Mutating a minibinder against a bacterial DUF3764 domain-containing protein

Target sequence: MMRLLINFEISKSYAEWKAVFDEHKGARDAANIKDVFVGVEAANPHKVHLMFEVADMAAIQAFMQSPENAATIEKAGHIVESTVMVPLAD

Starting minibinder: SKEDVDFLKLISLVWKLDRILKKSKVVNEELRKLLRELAKAPSNVKAFRKAYKKMRAEAKEVSRESEDGRELFEKFVRISRDPEEILSQ

In silico complex, binder last:
């Protein structure tokens, strides 16, 4: 079990991004990815911060590389090159 | 574990490179080949570093050939400034 702290910029409003993110919940559930928290910076509403809890390194790799995730990323306005992923140790 | 942390860092880098390359107008089979090598080697740090160094060098050469290549390379640099820094921590 490992936690991933993630932040990135979005080209759409947080509400628009969040709607797409919520639509994709089923795919995360199927990959055993738990949403720990999701939010946007109070002072910068185009900078999202979230944390996932993941149980299986291969499952998270497959989820990230899936065509479905790629389509979701495009639809949500996630700016890929802005993405920071920080694995956490307990 | 240290191995799990390194693995996640490497798959994150592969994911960003893949998305950036696929959205680019650059058509370069060597870059695609090197990306596939990277995707296969996230648990083998030595092999990964070797393939990534080659990919950065190829992207740099492509940057001299067109505006699209220059933009691609700038995004590569943004996500990792130095190939040797990926796992230097």
């Amino acid at each position: 079990m490992m936690r991933l702290l993630i932040n990135f910029e979005i080209s759409k409003s947080y509400a628009e991004w969040k709607a797409v993110f919520d639509e994709h919940k089923g795919a995360r559930d199927a990959a055993n990815i738990k949403d720990v928290f999701v939010g946007v910076e109070a002072a910068n509403p185009h900078k999202v911060h979230l944390m996932f809890e993941v149980a299986d390194m291969a499952a998270i790799q497959a989820f990230m590389q899936s065509p479905e995730n790629a389509a979701t990323i495009e639809k949500a306005g996630h700016i890929v090159e802005s993405t920071v992923m920080v694995p956490l140790a307990d | 574990s240290k191995e799990d942390v390194d693995f996640l860092k490497l798959i994150s880098l592969v994911w960003k490179l893949d998305r950036i390359l696929k959205k680019s107008k650059v058509v370069n089979e060597e870059l695609r080949k090197l990306l596939r090598e990277l995707a296969k080697a996230p648990s083998n740090v030595k092999a990964f570093r070797k393939a990534y160094k080659k990919m950065r060098a190829e992207a740099k050469e492509v940057s001299r050939e067109s505006e699209d290549g220059r933009e691609l390379f700038e995004k590569f640099v943004r996500i990792s400034r130095d190939p040797e820094e990926i796992l230097s921590q």

All structures and outcomes here are computed predictions, and none has been checked by experiment.

Design 1. Swapped into the starting binder, our first incumbent, Ser1→Trp/Phe7→Ala is predicted to impair binding. Phe7, on the binder's first helix, lies against the target's Met57 and Gln61, whereas alanine only grazes Met57. At the binder's tip, Trp1 makes fuller contact with target Met2 than serine does, but that apparently cannot make up for the lost ring.

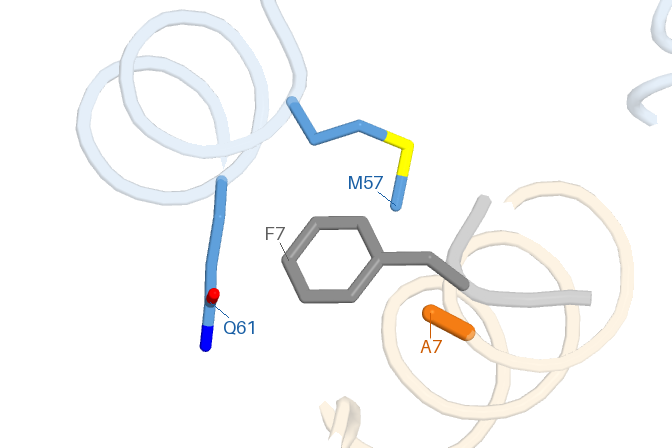
Phe7→Ala beside target Met57 and Gln61, with the old side chain in gray, the new one in orange and target residues in blue. The close-ups each come from a single predicted structure, whose polar contacts are dashed; some don't hold up in repeat predictions, and the text doesn't count them.

Design 2. Lys16→Arg/Arg19→Gln yields a binder expected to grip the target less firmly than the incumbent. Both positions are on the first helix. Arg16 keeps lysine's hydrogen bond to the backbone of target Thr83 but loses its contact with Val80, which Gln19 still reaches. The binder's Leu8 also leaves target Leu4. Keeping the charge at 16 may not be enough if the fit changes.

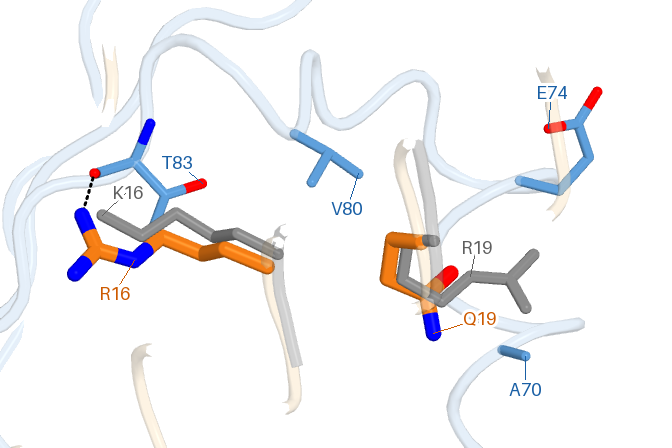
Lys16→Arg/Arg19→Gln with target Ala70, Glu74, Val80 and Thr83.

Design 3. With Lys9→Arg/Trp15→Tyr, binding drops, per the model. The binder's Trp15 spans target Met64, Ile73, Val80 and Thr83 and hydrogen-bonds to the Met64 backbone. Tyrosine retains only the side-chain packing with Met64 and Val80. Arg9 gives up lysine's contact with target Pro87, and the binder's Asp4 and Ser12 leave Met2 and Met85, so the losses are spread along the helix.

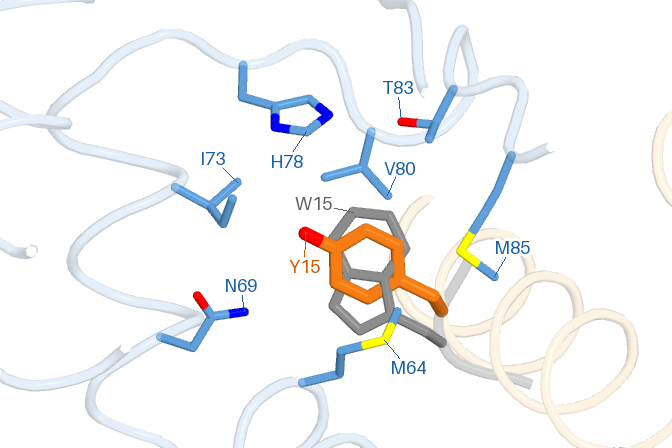
Trp15→Tyr among target Met64, Ile73, Val80, Thr83 and Met85.

Design 4. Computationally, the binder carrying Lys16→Leu/Lys23→Ala compares very unfavorably with the incumbent. It cannot be placed reliably on the target, so its new contacts are unknown. Leucine's side chain cannot replace the hydrogen bond from Lys16 to the target's Thr83 backbone, and alanine cannot replace the salt bridge from Lys23 to target Glu74. Either loss could be responsible.

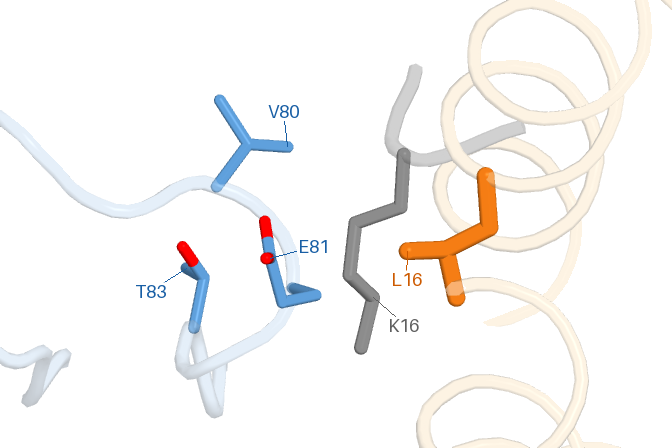
Lys16→Leu, laid onto the earlier design's pose, near target Val80, Glu81 and Thr83.

Design 5. Asp4→Ile/Arg19→Ile/Ile79→Thr likely makes a much looser binder than the incumbent. Ile4 meets target Met2 and Met57 just as aspartate does, and Ile19 still meets Val80. The clear loss is on the binder's fourth helix, where Thr79 lets go of target Glu81. That seems too little to explain so large a drop.

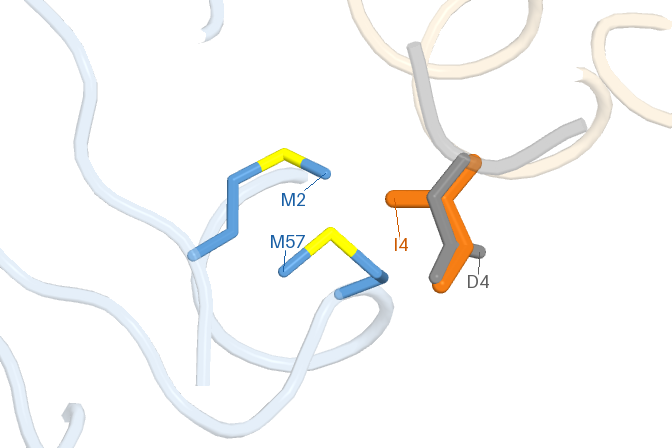
Asp4→Ile next to target Met2 and Met57.

Design 6. Following Ile11→His/Trp15→Phe/Ile20→Lys, the modelled complex is far less stable, and its geometry is too uncertain to read. In the incumbent, Ile11 rests against Gln61 and Met64 on a target helix, while Ile20 just brushes Glu81. Putting polar histidine beside Met64 could be costly, but Phe15 also shrinks the neighboring ring, and the effects cannot be separated.

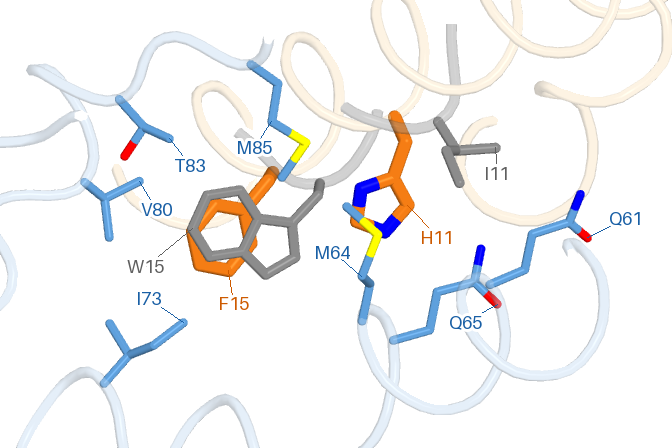
Trp15→Phe and Ile11→His with target Gln61, Met64, Ile73, Val80 and Thr83.

Design 7. Introduced into the incumbent, Trp15→Met/Arg19→Ala boosts predicted binding. Met15 keeps only target Met64 from tryptophan's broad footprint, and Ala19 still touches Val80. The gains are elsewhere: the binder's Lys16 and Lys23 both reach target Glu81, and Leu8 picks up Ile60 while leaving Met2 and Pro87. Asp4 also leaves Met2. Plausibly, slimmer side chains let the helix settle differently. Both mutations carry forward in the new incumbent.

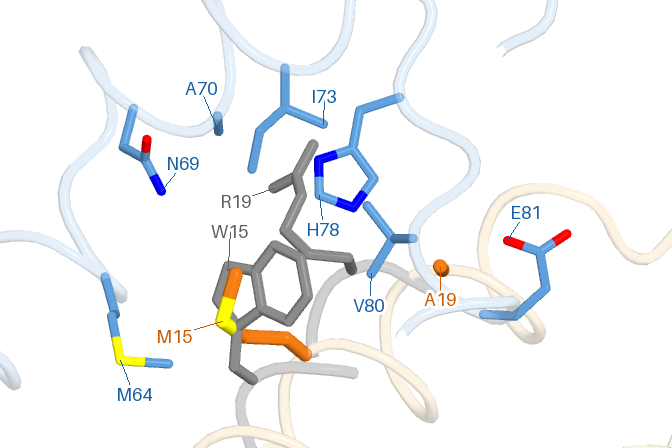
Trp15→Met/Arg19→Ala with target Met64, Ile73, Val80 and Glu81.

Design 8. Phe7→Glu/Ser12→Leu/Asp82→Pro gives a binder predicted to hold the target more firmly than the incumbent. Glu7 leaves target Met57 but stays with Gln61, a polar partner that may suit it. Gln61 also gains a hydrogen bond from the binder's Asp4 backbone and contact with Leu8, while Val5 reaches target Met2. Where Ser12 only skims target Met64 and Met85, the longer leucine rests on Thr83.

Pro82, in a binder loop, gives up a faint contact with Met85, and the binder's Ala39 loses a backbone hydrogen bond to target Gln65. No single mutation can be credited, and all three pass into the new incumbent.

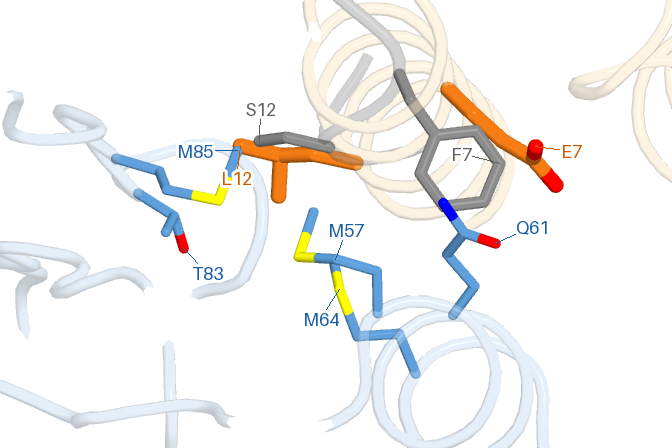
Phe7→Glu and Ser12→Leu with target Met57, Gln61, Met64, Thr83 and Met85.

Design 9. On trying Glu7→Asn/Ile79→Phe, modelled binding falls. The shorter asparagine hardly reaches target Gln61, and the hydrogen bond between Gln61 and the binder's Asp4 backbone disappears. Phe79 makes better contact with target Glu81 than isoleucine now does, but that seems a poor trade for the losses around Gln61.

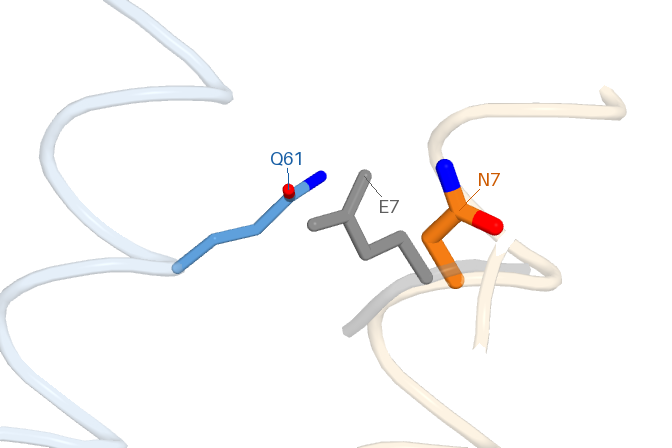
Glu7→Asn beside target Gln61.

Design 10. In the computation, the binder with Asp4→Thr/Lys16→Arg binds less favorably than the incumbent. Thr4 stays against target Met57 but lacks the backbone hydrogen bond to Gln61. Arg16 keeps target Glu81 and the Thr83 hydrogen bond, yet loses Val80, as in design 2, along with its packing against Thr83. New contacts from the binder's Leu8 to Met85 and Ala19 to Glu81 do not appear to compensate.

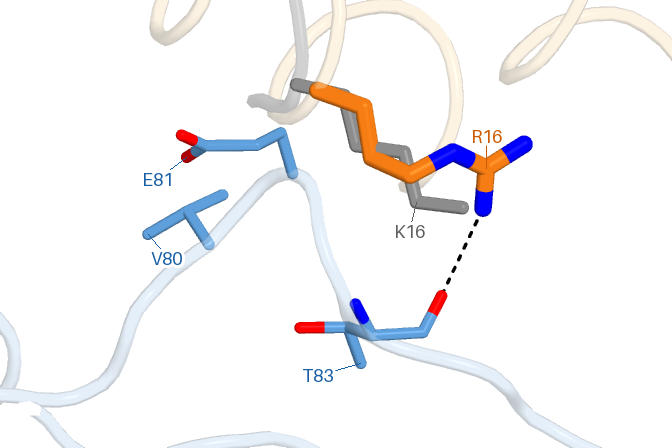
Lys16→Arg with target Val80, Glu81 and Thr83.

Design 11. Lys9→Ile/Lys25→Gly/Glu29→Pro likely leaves the binder neither tighter nor looser. Lys9 is by now marginal, just grazing target Met85 and Pro87, and isoleucine grazes only Met85. Binder positions 25, in a loop, and 29, in the second helix, stay clear of the target. Leu12 gains contact with Met85 to no evident benefit, and the incumbent stands.

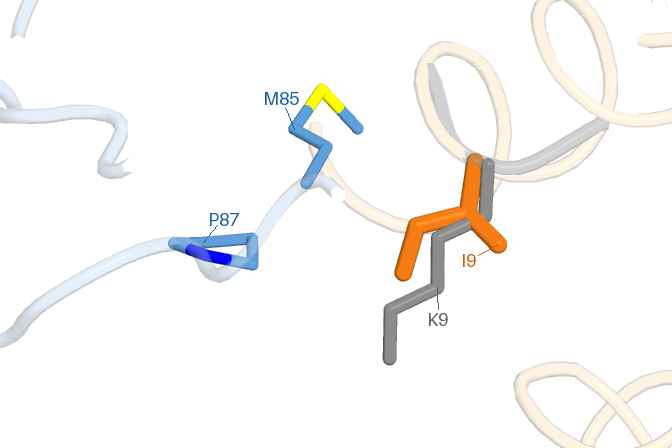
Lys9→Ile near target Met85 and Pro87.

Design 12. After Ser63→Gly/Asp68→Asn, the predicted complex is about equally stable. These positions, in the binder's third and fourth helices, make no lasting contact with the target in either form, which probably explains the indifference. Neither mutation is kept.

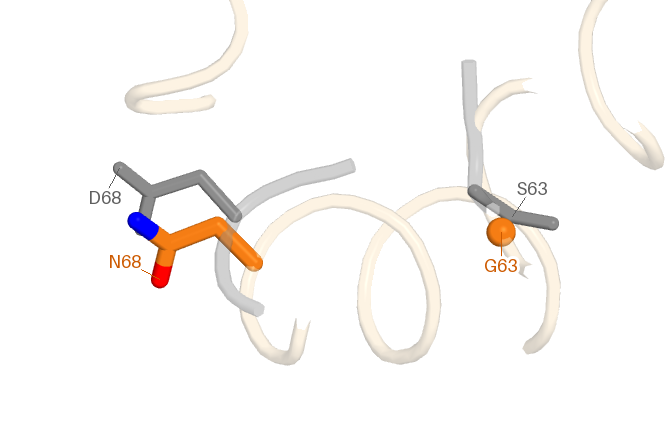
Ser63→Gly/Asp68→Asn, with no target residue close enough to draw.

Design 13. Placed in the incumbent, Glu7→Arg/Leu12→Thr/Met15→Trp is expected to impair binding severely. The restored tryptophan covers target Met64, Ile73, Val80, Thr83 and Met85, but Thr12 loses leucine's hold on Thr83, and Arg7 moves from Gln61 to Met57. The binder's Asp4 loses its hydrogen bond, Val5 leaves target Met2, and Leu8 trades Leu4 for Met85 and Pro87. One residue's broad footprint can evidently coexist with a poorer overall fit.

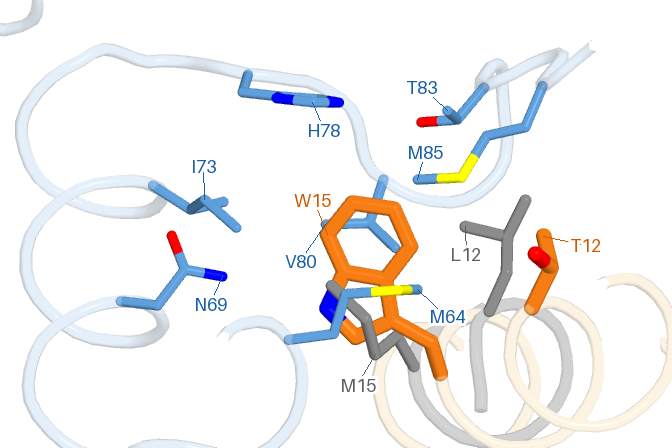
Met15→Trp and Leu12→Thr among target Met64, Ile73, Val80, Thr83 and Met85.

Design 14. Glu7→Leu/Lys16→Val produces a binder with a far weaker predicted grip than the incumbent. Val16 still touches target Val80 and Glu81, but it has no amine to bond with the Thr83 backbone or complement the glutamate. Leu7 only skims target Met57 and Gln61, and the binder's Asp4 and Leu8 both lose Gln61. Added contacts with Met85 and the return of the binder's Ala39 bond to Gln65 seem not to offset these losses.

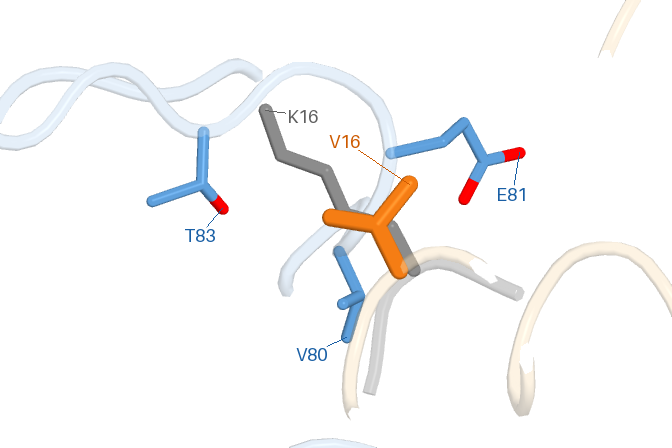
Lys16→Val with target Val80, Glu81 and Thr83.

Design 15. With Asn44→Asp/Lys60→Glu, binding holds steady, per the model. Position 44 is in a binder loop and 60 in its third helix, and neither engages the target before or after. Added negative charge seems to matter little here, and the incumbent is unchanged.

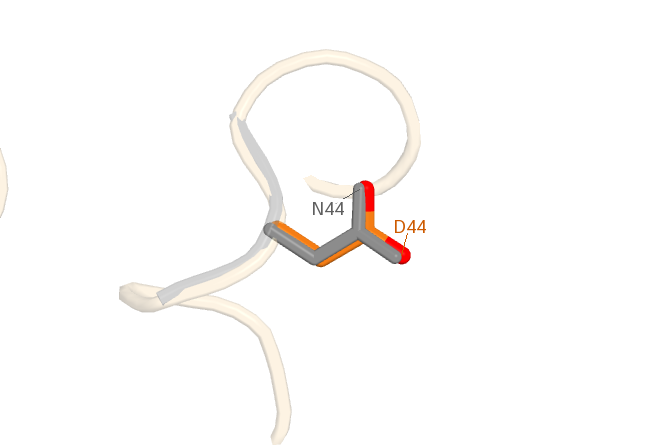
Asn44→Asp, with no target residue within drawing range.

Design 16. Computationally, the binder bearing Glu7→Tyr/Leu8→Tyr/Ile79→Val binds far less favorably than the incumbent. Tyr8 spreads over target Met2, Leu4, Val54, Met57, Ile60, Met85 and Pro87, and Tyr7 hydrogen-bonds to Gln61. However, the binder's Asp4 loses its own bond to Gln61, Val5 leaves Met2, and Ile11 leaves Gln65. Val79 drops a faint contact with target Glu81. The bulky rings may displace the helix, though contacts this extensive do not readily explain the drop.

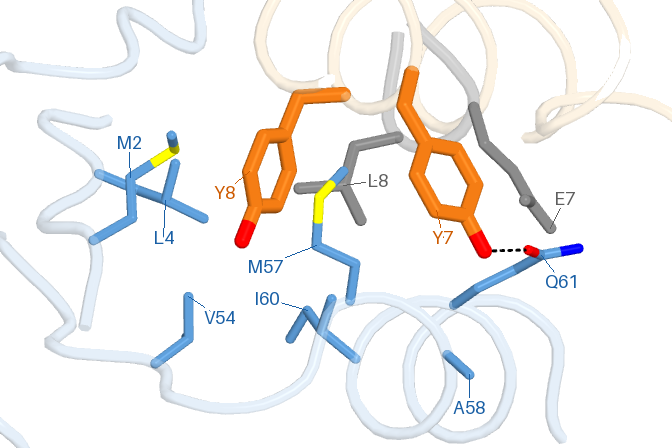
Leu8→Tyr and Glu7→Tyr with target Met2, Leu4, Val54, Met57, Ile60 and Gln61.

Design 17. Glu7→Gln/Leu12→Ser/Lys23→Gln probably makes the binder looser than the incumbent. Gln7 hydrogen-bonds to target Gln61, but the binder's Asp4 and Leu8 lose their hold on that residue. Ser12 falls short of target Thr83, and Gln23 replaces lysine's salt bridge to target Glu81 with a neutral hydrogen bond. The new bonds appear to be worth less than what they displace.

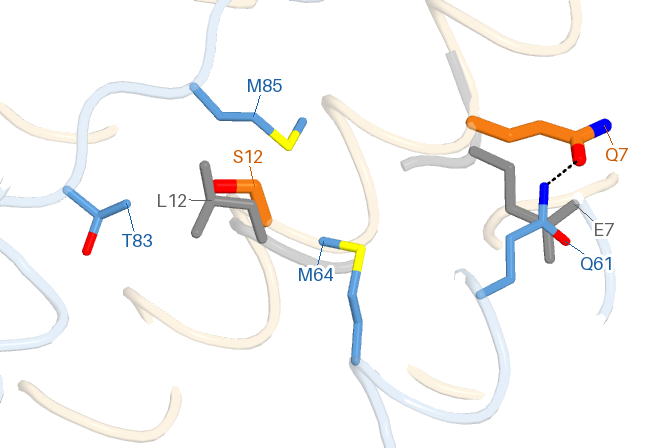
Leu12→Ser and Glu7→Gln with target Gln61, Met64, Thr83 and Met85.

Design 18. Following Val27→Asp/Arg56→Lys, the modelled complex is about as stable as before. Both binder positions, 27 in a loop and 56 in the third helix, remain out of contact with the target, so little change is unsurprising. The incumbent stays.

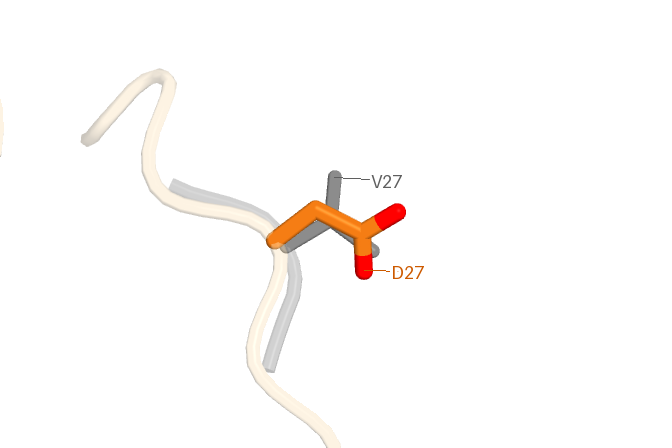
Val27→Asp, with no target residue near enough to show.

The best overall is design 8, which carries Phe7→Glu/Ser12→Leu/Trp15→Met/Arg19→Ala/Asp82→Pro. It is predicted to bind far better than the start, and its interface is modelled with confidence.

Final sequence: SKEDVDELKLILLVMKLDAILKKSKVVNEELRKLLRELAKAPSNVKAFRKAYKKMRAEAKEVSRESEDGRELFEKFVRISRPPEEILSQ

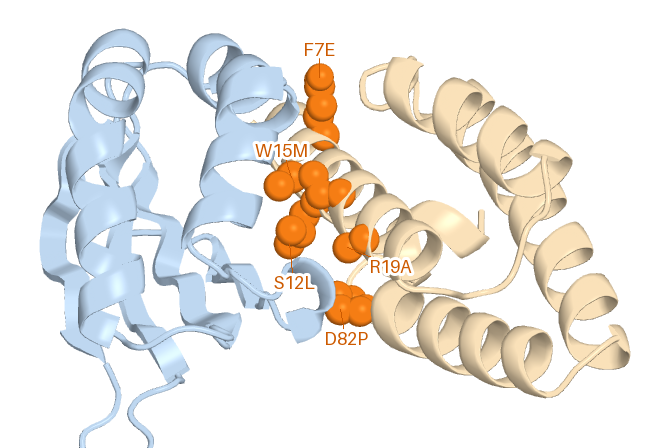
The whole final complex, with the target in pale blue, the binder in pale orange and side chains that differ from the start as orange spheres.

So what does this target want? The predictions favor one helix carrying the interface from binder position 4 to 23, though the preferences are inferred from mutations made in groups. Its middle should be nonpolar and moderate in size: Leu8 against target Leu4 and Met57, Ile11 and Met15 against Met64, Leu12 against Thr83, and a small Ala19 against Val80. Val5 covers target Met2 and Pro87, and Ile20 rests against Glu81.

Polar contacts anchor both ends. At one end, the model favors Glu7 beside target Gln61, with the Asp4 backbone bonded to that same residue. Every replacement of Glu7 comes with loss of that bond and weaker predicted binding. At the other end it favors lysines, with Lys16 lying along target Val80 and bonding to the Thr83 backbone, and Lys23 pairing with Glu81.

The predictions argue against arginine or a nonpolar residue at 16, an uncharged residue at 23, and a short polar one at 12. They also discourage adding aromatic bulk at 8 or 15 just to touch more of the target, while the mutations tried away from the interface make little computed difference.